Student: The target is a putative PIN-family toxin component of a toxin-antitoxin system, from the unclassified Parcubacteria group. Its site consists mostly of helical stretches near the two ends of the sequence, and the binder is a 90-residue minibinder.

Target sequence: MRVVFDTNILISALLFKGKLEILHHFIKQGICVPCFTLSTLDEFKDVISRDKFKENLDEYGYNPDDVVKSIQNKGLIYTEQEIEKVIHQDPKDDKFLACAVVSQACFIVSGDKHLLDLKSYNNILIVSPSEFLQKIRI

Starting binder: SLDDDNLSPEEKKKILRKELKEIMYENKEELGITEEEIEEFSKKYMKYILLYFELAVEDFEEMSLKEQMKIVKEYGLEVIRIFLKGARNQ

Predicted complex (target, then binder):
């Protein structure tokens, strides 16, 4: 299924040991297809390259470019589409809404309160990782 | 005993892994999987099947084994199907 992950969820799934490893496993198994636009992919590239993740990357023997190439190979990249401003407190998060629309994603998976408080956008559900797992079981 | 609240988290996980494997054996014809495939699948995917419950169910790790077993018995087969479908995509 096509899924838009916010940047922090995706990094947590790929680089950190813990419960979110299941999302990385779902991407590897083709259960989830991560969807991007150029702007959401550029944010992922920027954030994964920050010094605070260097230790996690070094433990896996990865550099940031390796992780980006791996996730691009498992994901889909769509043409950028502008939308009206929705999240007034943090307009940068509107890019995930735009990505979900252009990709026709089944879900937006996020830990961001501002995204989660919307609950849905254009009939696309905005869910936590826990809620995502509950909904795909059915 | 499912009422033994003195079990460590690792002891509970061992019992839950055994139950999840038993669900696969009991339903192998419906799942379309052989006994050898159950053993191979369990080696690769049991970690993630348990992570599913730990993330999808609020406070799962803090529950008594009795409560955990009730959830696993009710939803275990459906969860196993998610991971079998993913494995067959490979």
């Amino acid at each position: 299924m096509r899924v838009v992950f916010d940047t922090n969820i995706l990094i947590s799934a790929l680089l950190f040991k813990g419960k979110l490893e299941i999302l990385h496993h779902f991407i590897k198994q083709g259960i989830c297809v991560p969807c991007f636009t150029l702007s959401t992919l550029d944010e992922f590239k920027d954030v994964i390259s920050r010094d605070k993740f260097k230790e996690n990357l070094d433990e896996y023997g990865y550099n940031p470019d390796d992780v980006v190439k791996s996730i691009q190979n498992k994901g889909l990249i769509y043409t950028e589409q502008e939308i009206e401003k929705v999240i007034h407190q943090d307009p940068k998060d509107d890019k995930f809404l735009a990505c979900a629309v252009v990709s026709q994603a089944c879900f937006i998976v996020s830990g961001d309160k501002h995204l989660l408080d919307l609950k849905s956008y254009n009939n696309i559900l905005i869910v936590s990782p826990s809620e995502f797992l509950q909904k795909i079981r059915i | 005993s499912l009422d033994d609240d003195n079990l460590s988290p690792e002891e509970k996980k061992k019992i839950l892994r055994k139950e999840l494997k038993e669900i696969m054996y009991e339903n192998k014809e419906e799942l379309g999987i052989t006994e050898e495939e159950i053993e191979e699948f369990s080696k690769k995917y049991m970690k993630y099947i348990l992570l599913y419950f730990e993330l999808a169910v609020e406070d799962f790790e803090e529950m008594s084994l009795k409560e955990q077993m009730k959830i696993v018995k009710e939803y275990g087969l459906e969860v196993i199907r998610i991971f079998l479908k993913g494995a067959r995509n490979q």

How do they meet?

Tutor: Binder helices 2 and 3 lie against a hydrophobic patch that includes the target's I22, F26 and L133, with the charged K19, E21 and R137 nearby. Every structure and binding outcome here is computed, not measured. Each mutant is compared with the parent sequence, meaning the best design so far.

Student: What does K47G, in binder helix 2, do?

Tutor: It comes out far behind in the prediction. K47 forms a salt bridge with target E21, and with glycine there the model cannot place the binder reliably. Glycine both removes the charge and tends to loosen helices, so either effect may contribute.

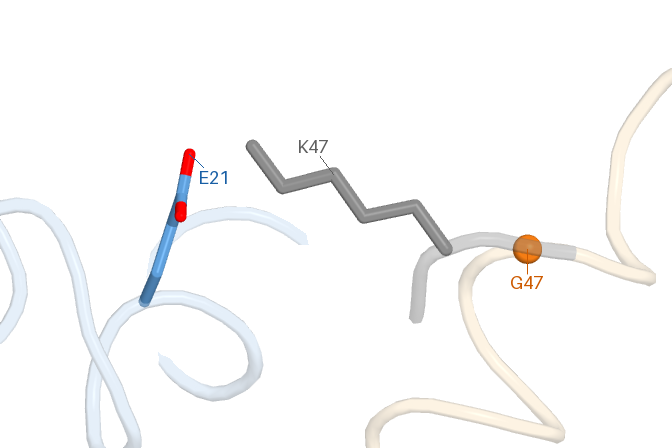
K47G beside target E21, with the old side chain in gray, the new one in orange and target residues in blue. The close-ups each come from a single predicted structure, whose polar contacts are dashed; the text counts only contacts that most of the models share.

Student: And E78Y, in helix 3?

Tutor: This mutant is much less likely to bind, by the model. E78 pairs with target R137, whereas the mutant has no dependable binding arrangement. An uncharged ring is probably a poor substitute for a carboxylate opposite that arginine.

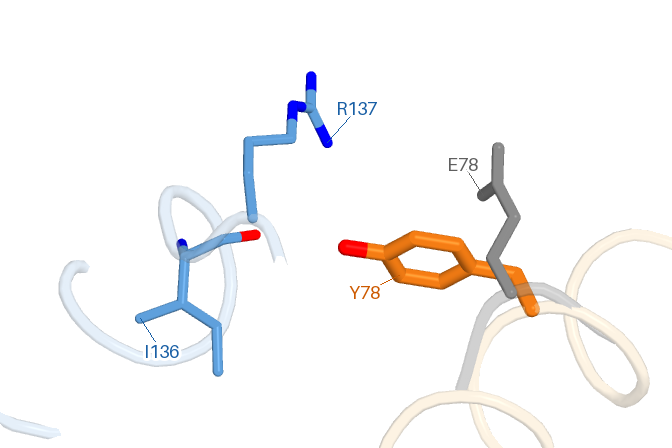
E78Y with target I136 and R137.

Student: What about F83L, further along that helix?

Tutor: It is predicted to improve binding, and it joins the parent sequence. F83 rests against target I22, H25 and F26, while leucine keeps only F26. Elsewhere, binder Y48 picks up target I22, binder Y52 trades I22 for F26, and binder L55 reaches target L20. A smaller hydrophobic side chain may let helix 2 settle more favorably.

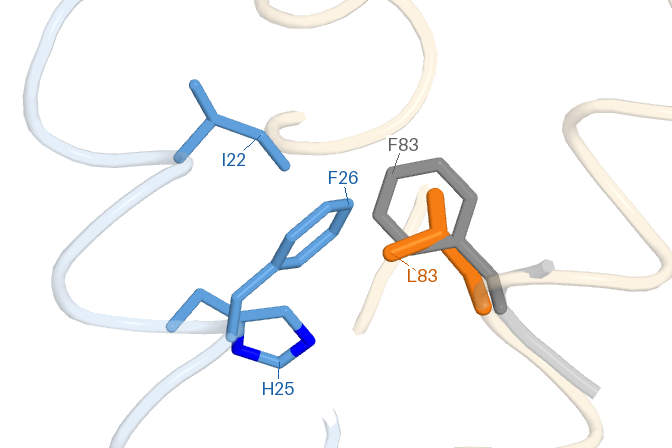
F83L with target I22, H25 and F26.

Student: How does L55I, in helix 2, fare?

Tutor: It is a far poorer predicted binder. Like leucine, isoleucine touches target K19, L20, P129, S130 and L133 and keeps a backbone hydrogen bond to S130, so its own contacts don't explain the drop. Its neighbors suffer, though: binder E54 loses its packing against target K19, and binder A56 against L133. Branching close to the backbone may disturb this stretch of helix.

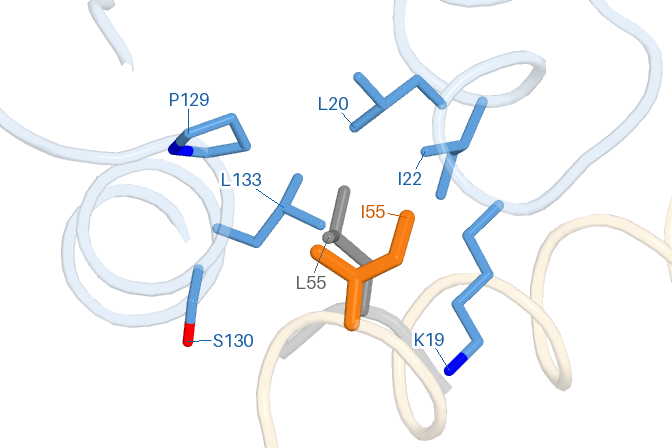
L55I with target K19, L20, I22, P129, S130 and L133.

Student: And L55W at the same position?

Tutor: That is predicted to impair binding severely. Leucine nestles between both stretches of the target site, but tryptophan leaves the model without a convincing complex. Its double ring is probably too large for the space.

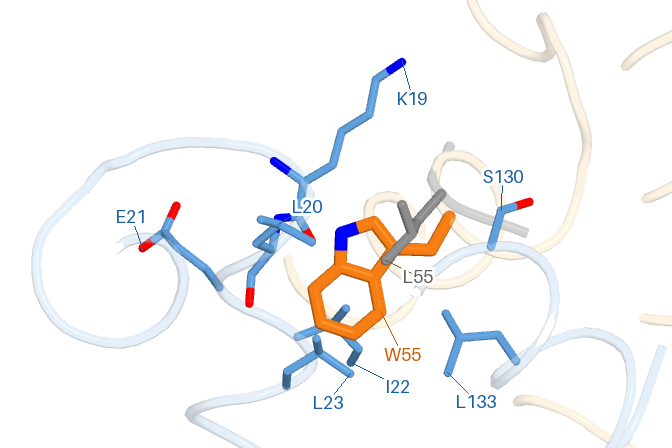
L55W laid onto the parent sequence's pose, with target residues including K19, L20, S130 and L133.

Student: What happens with Y45D, earlier in helix 2?

Tutor: The mutant is predicted to bind much more weakly. Tyrosine lies against target H25, which the short aspartate hardly reaches. The salt bridge from binder K47 to target E21 also disappears, suggesting that this part of the helix loses its hold.

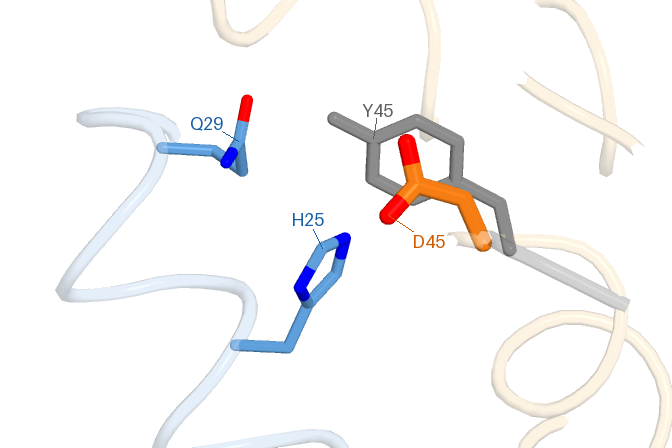
Y45D with target H25 and Q29.

Student: And Y45H?

Tutor: It comes out ahead in the prediction, so the parent sequence now carries F83L+Y45H. Histidine hydrogen-bonds to target H25, where tyrosine simply packed, and it also touches target Q29, although binder Y52 loses target F26. A compact polar ring seems to suit this polar edge of the site.

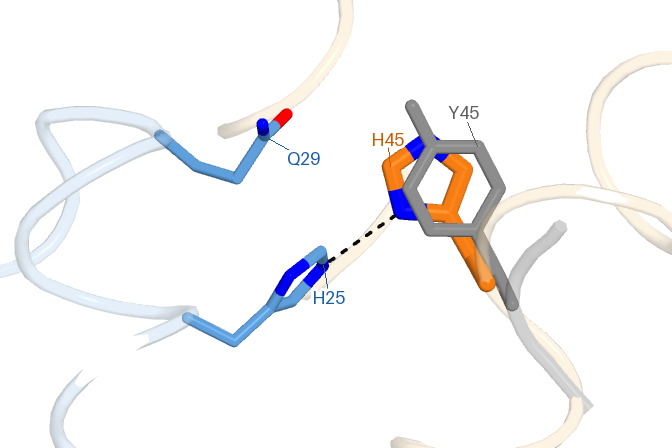
Y45H with target H25 and Q29.

Student: What does L83A do?

Tutor: It makes binding far less likely, by the model. Leucine leans on target F26, and with alanine no trustworthy pose emerges. The benefit of shrinking this position appears to have a limit, as a methyl group is probably too short to cover the hydrophobic patch.

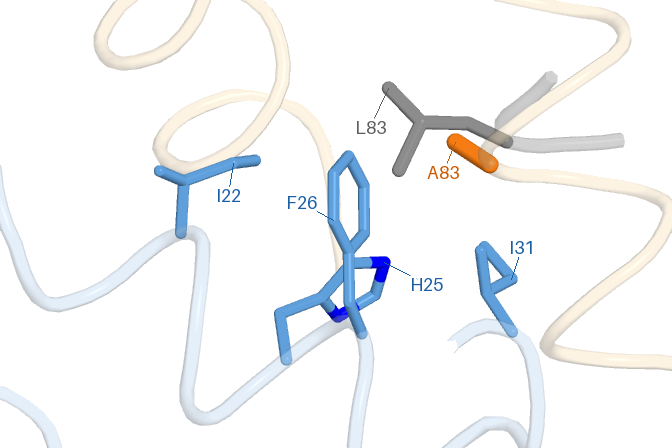
L83A with target I22, H25, F26 and I31.

Student: How about G86E, near the end of helix 3?

Tutor: It falls far behind in the prediction. Glycine only grazes target Q29 and I31. Glutamate presses against I31, but the backbone hydrogen bonds from binder A87 to target Q29 and from binder L55 to target S130 are lost. The added side chain may prop the proteins apart.

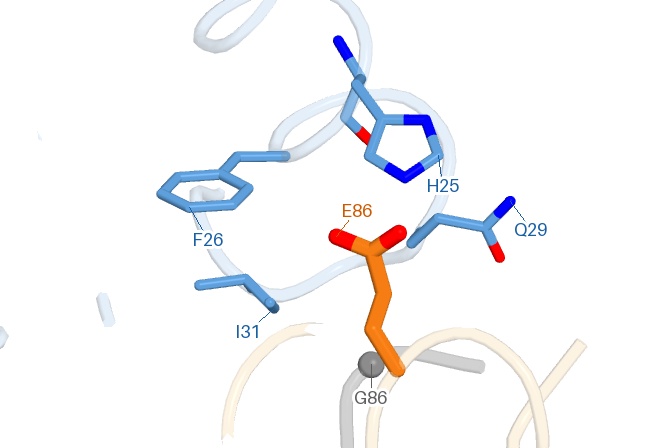
G86E with target H25, F26, Q29 and I31.

Student: What about I49M, in helix 2?

Tutor: This is a better predicted binder, and the parent sequence becomes F83L+Y45H+I49M. Neither isoleucine nor methionine touches the target consistently, so the effect looks indirect. Binder Y52 regains target F26, and both Y52 and its neighbor F53 now meet target I138, while binder Y75 leaves target R137. Flexible methionine may help the nearby aromatic rings rearrange.

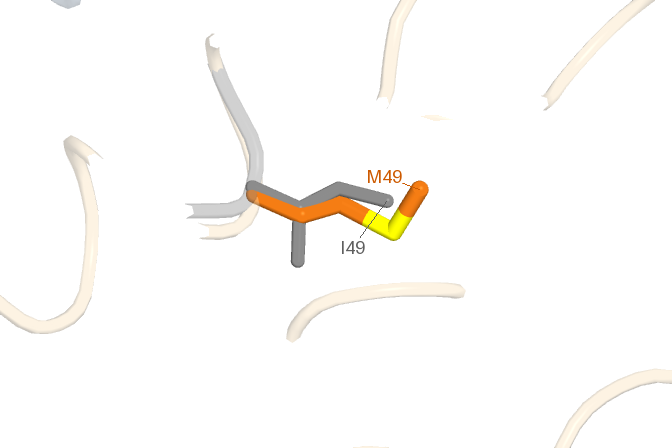
I49M, with no target residue close enough to be drawn.

Student: And Y75L, in helix 3?

Tutor: Predicted binding is about the same, so the parent sequence keeps Y75. Tyrosine touches target I138, whereas leucine touches R137. Binder Y52 and F53 lose I138, but other contacts appear, including Y52 with target I22 and binder Y48 with target E21. The gains and losses may roughly cancel.

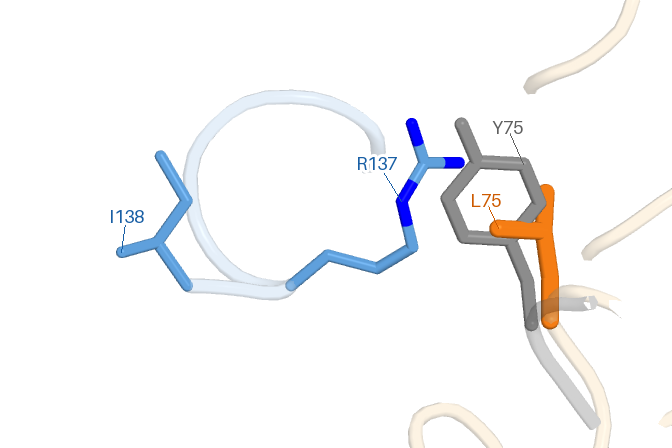
Y75L with target R137 and I138.

Student: How does G86Q fare?

Tutor: It is predicted to impair binding greatly. Glycine sits lightly beside target Q29 and I31, and with glutamine the binder's placement becomes uncertain. Since glutamine is neutral, bulk is a likelier common explanation than charge for this mutant and G86E.

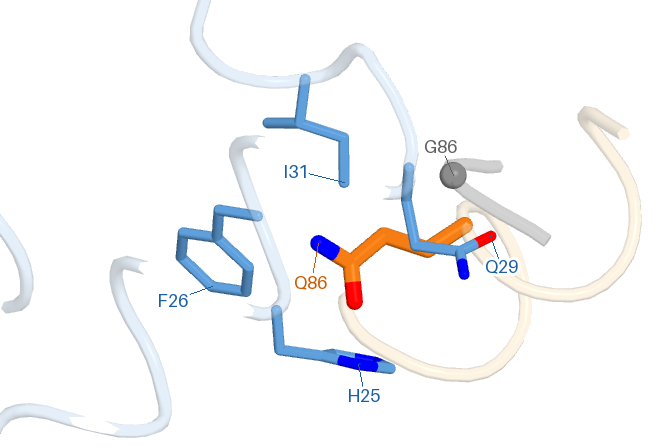
G86Q with target H25, F26, Q29 and I31.

Student: What does Y48Q, in helix 2, do?

Tutor: It gives a much poorer predicted binder. The tyrosine ring covers target I22 and H25, and the model finds no reliable complex with glutamine. A flexible amide presumably cannot replace that broad, flat packing surface.

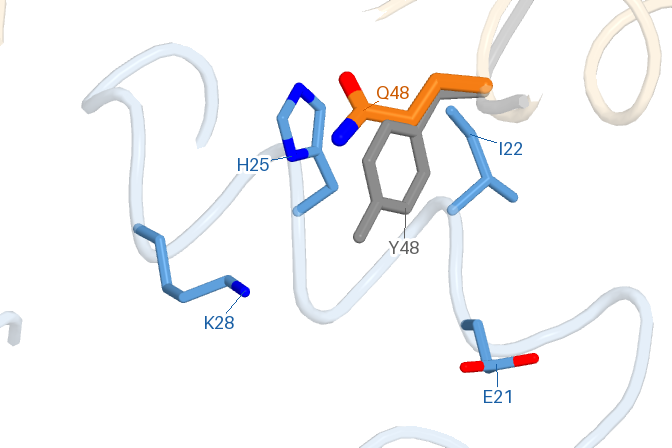
Y48Q laid onto the parent sequence's pose, with target E21, I22, H25 and K28.

Student: And L55E?

Tutor: This mutant is predicted to bind far more weakly. Glutamate keeps most of leucine's contacts and even adds a hydrogen bond to the backbone of target S130. However, binder Y52 loses target F26, and both Y52 and F53 lose target I138. Putting a charge against the target's nonpolar L20, P129 and L133 probably costs more than the new bond repays.

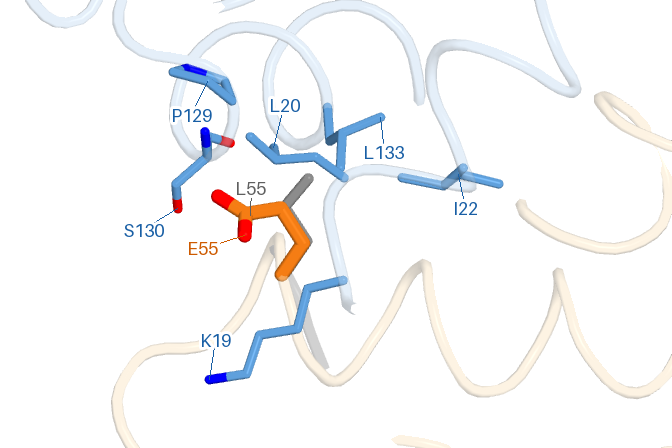
L55E with target K19, L20, I22, P129, S130 and L133.

Student: What about A56G, next door?

Tutor: It comes out roughly level in the prediction and isn't carried forward. Alanine touches target L133, and its backbone hydrogen-bonds to S130 and Q134. Glycine keeps only the Q134 bond, and the binder's aromatic contacts with target I138 go too, while binder Y75 returns to R137. The contacts don't explain why these losses matter so little.

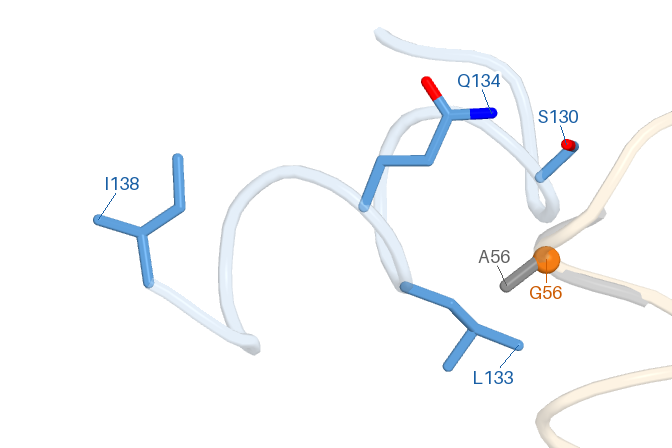
A56G with target S130, L133, Q134 and I138.

Student: What happens with G86A?

Tutor: By the model, it is much less likely to bind. Alanine makes fuller contact with target Q29 and I31 than glycine does, but binder I82 loses I31 and binder A87 loses its backbone hydrogen bond to Q29. Even a methyl group seems to obstruct the close approach of helix 3.

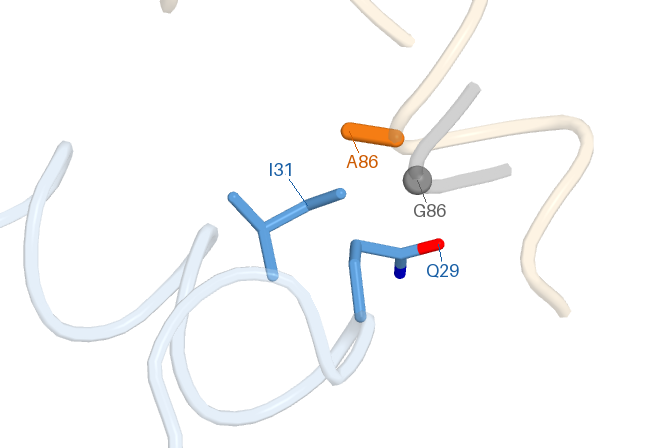
G86A with target Q29 and I31.

Student: How about L83K?

Tutor: It lands far behind the parent sequence in the prediction. Leucine offers target F26 a nonpolar partner, while lysine yields no well-defined complex. Its charged tip would probably have to shed water in a hydrophobic spot, with little compensation.

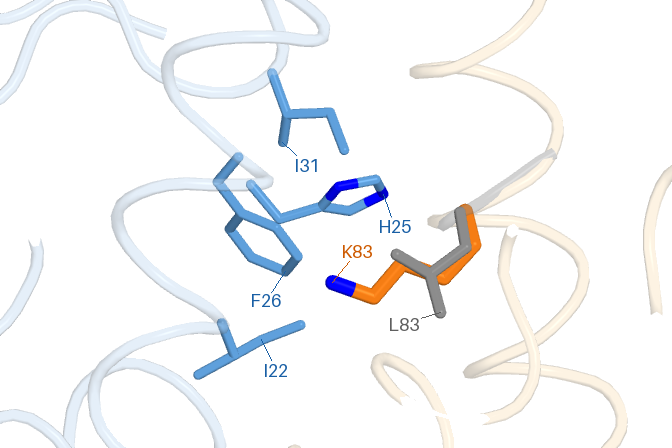
L83K laid onto the parent sequence's pose, with target I22, H25, F26 and I31.

Student: And A56E?

Tutor: It is predicted to weaken binding sharply. Glutamate gains a salt bridge with target R137 and packs against Q134, but gives up alanine's contacts with S130 and L133, and the binder's aromatic rings leave target I138. A56G tolerates similar losses, so the added bulk or charge is the likelier cause. A new salt bridge alone doesn't guarantee a better prediction.

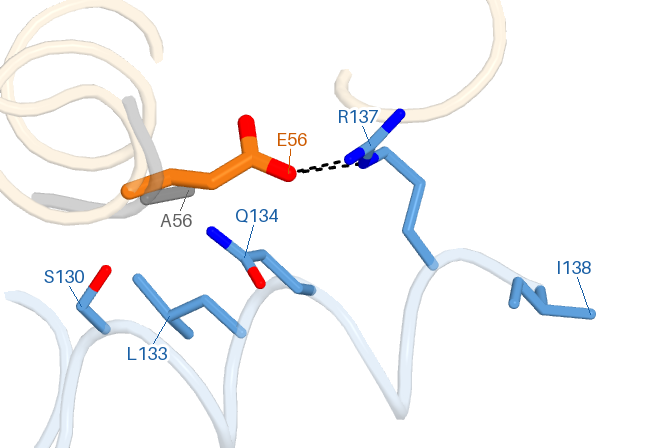
A56E with target S130, L133, Q134, R137 and I138.

Student: Which design is best overall?

Tutor: The one carrying Y45H+I49M+F83L. It is a far better predicted binder than the starting design, and its interface is modelled with confidence.

Final sequence: SLDDDNLSPEEKKKILRKELKEIMYENKEELGITEEEIEEFSKKHMKYMLLYFELAVEDFEEMSLKEQMKIVKEYGLEVIRILLKGARNQ

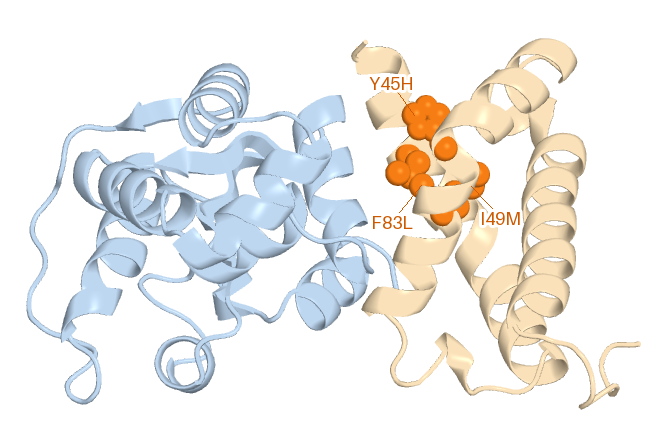
The whole final complex, with the target in pale blue, the binder in pale orange and the side chains of Y45H+I49M+F83L as orange spheres.

Student: So what does this target want from a binder?

Tutor: The predictions favor a hydrophobic center with carefully sized side chains. Binder position 55 prefers leucine against target L20, P129 and L133, position 83 prefers leucine against F26, and position 48 prefers its aromatic ring to an amide over I22 and H25. Binder Y52 and I82 also pack into this center, though no mutant tests them.

Around it, the predictions favor keeping binder K47 opposite target E21 and binder E78 opposite target R137, with histidine at 45 to hydrogen-bond to target H25. Methionine at 49 appears to help from behind the interface, and glycine at 86 seems to let helix 3 lie close. Position 75 tolerates leucine, and 56 does about equally well with alanine or glycine.

They argue against the charged substitutions tried at 45, 55, 56 and 83, against isoleucine or tryptophan at 55, against shrinking 83 to alanine, and against adding a side chain at 86, even when such a change creates a new contact.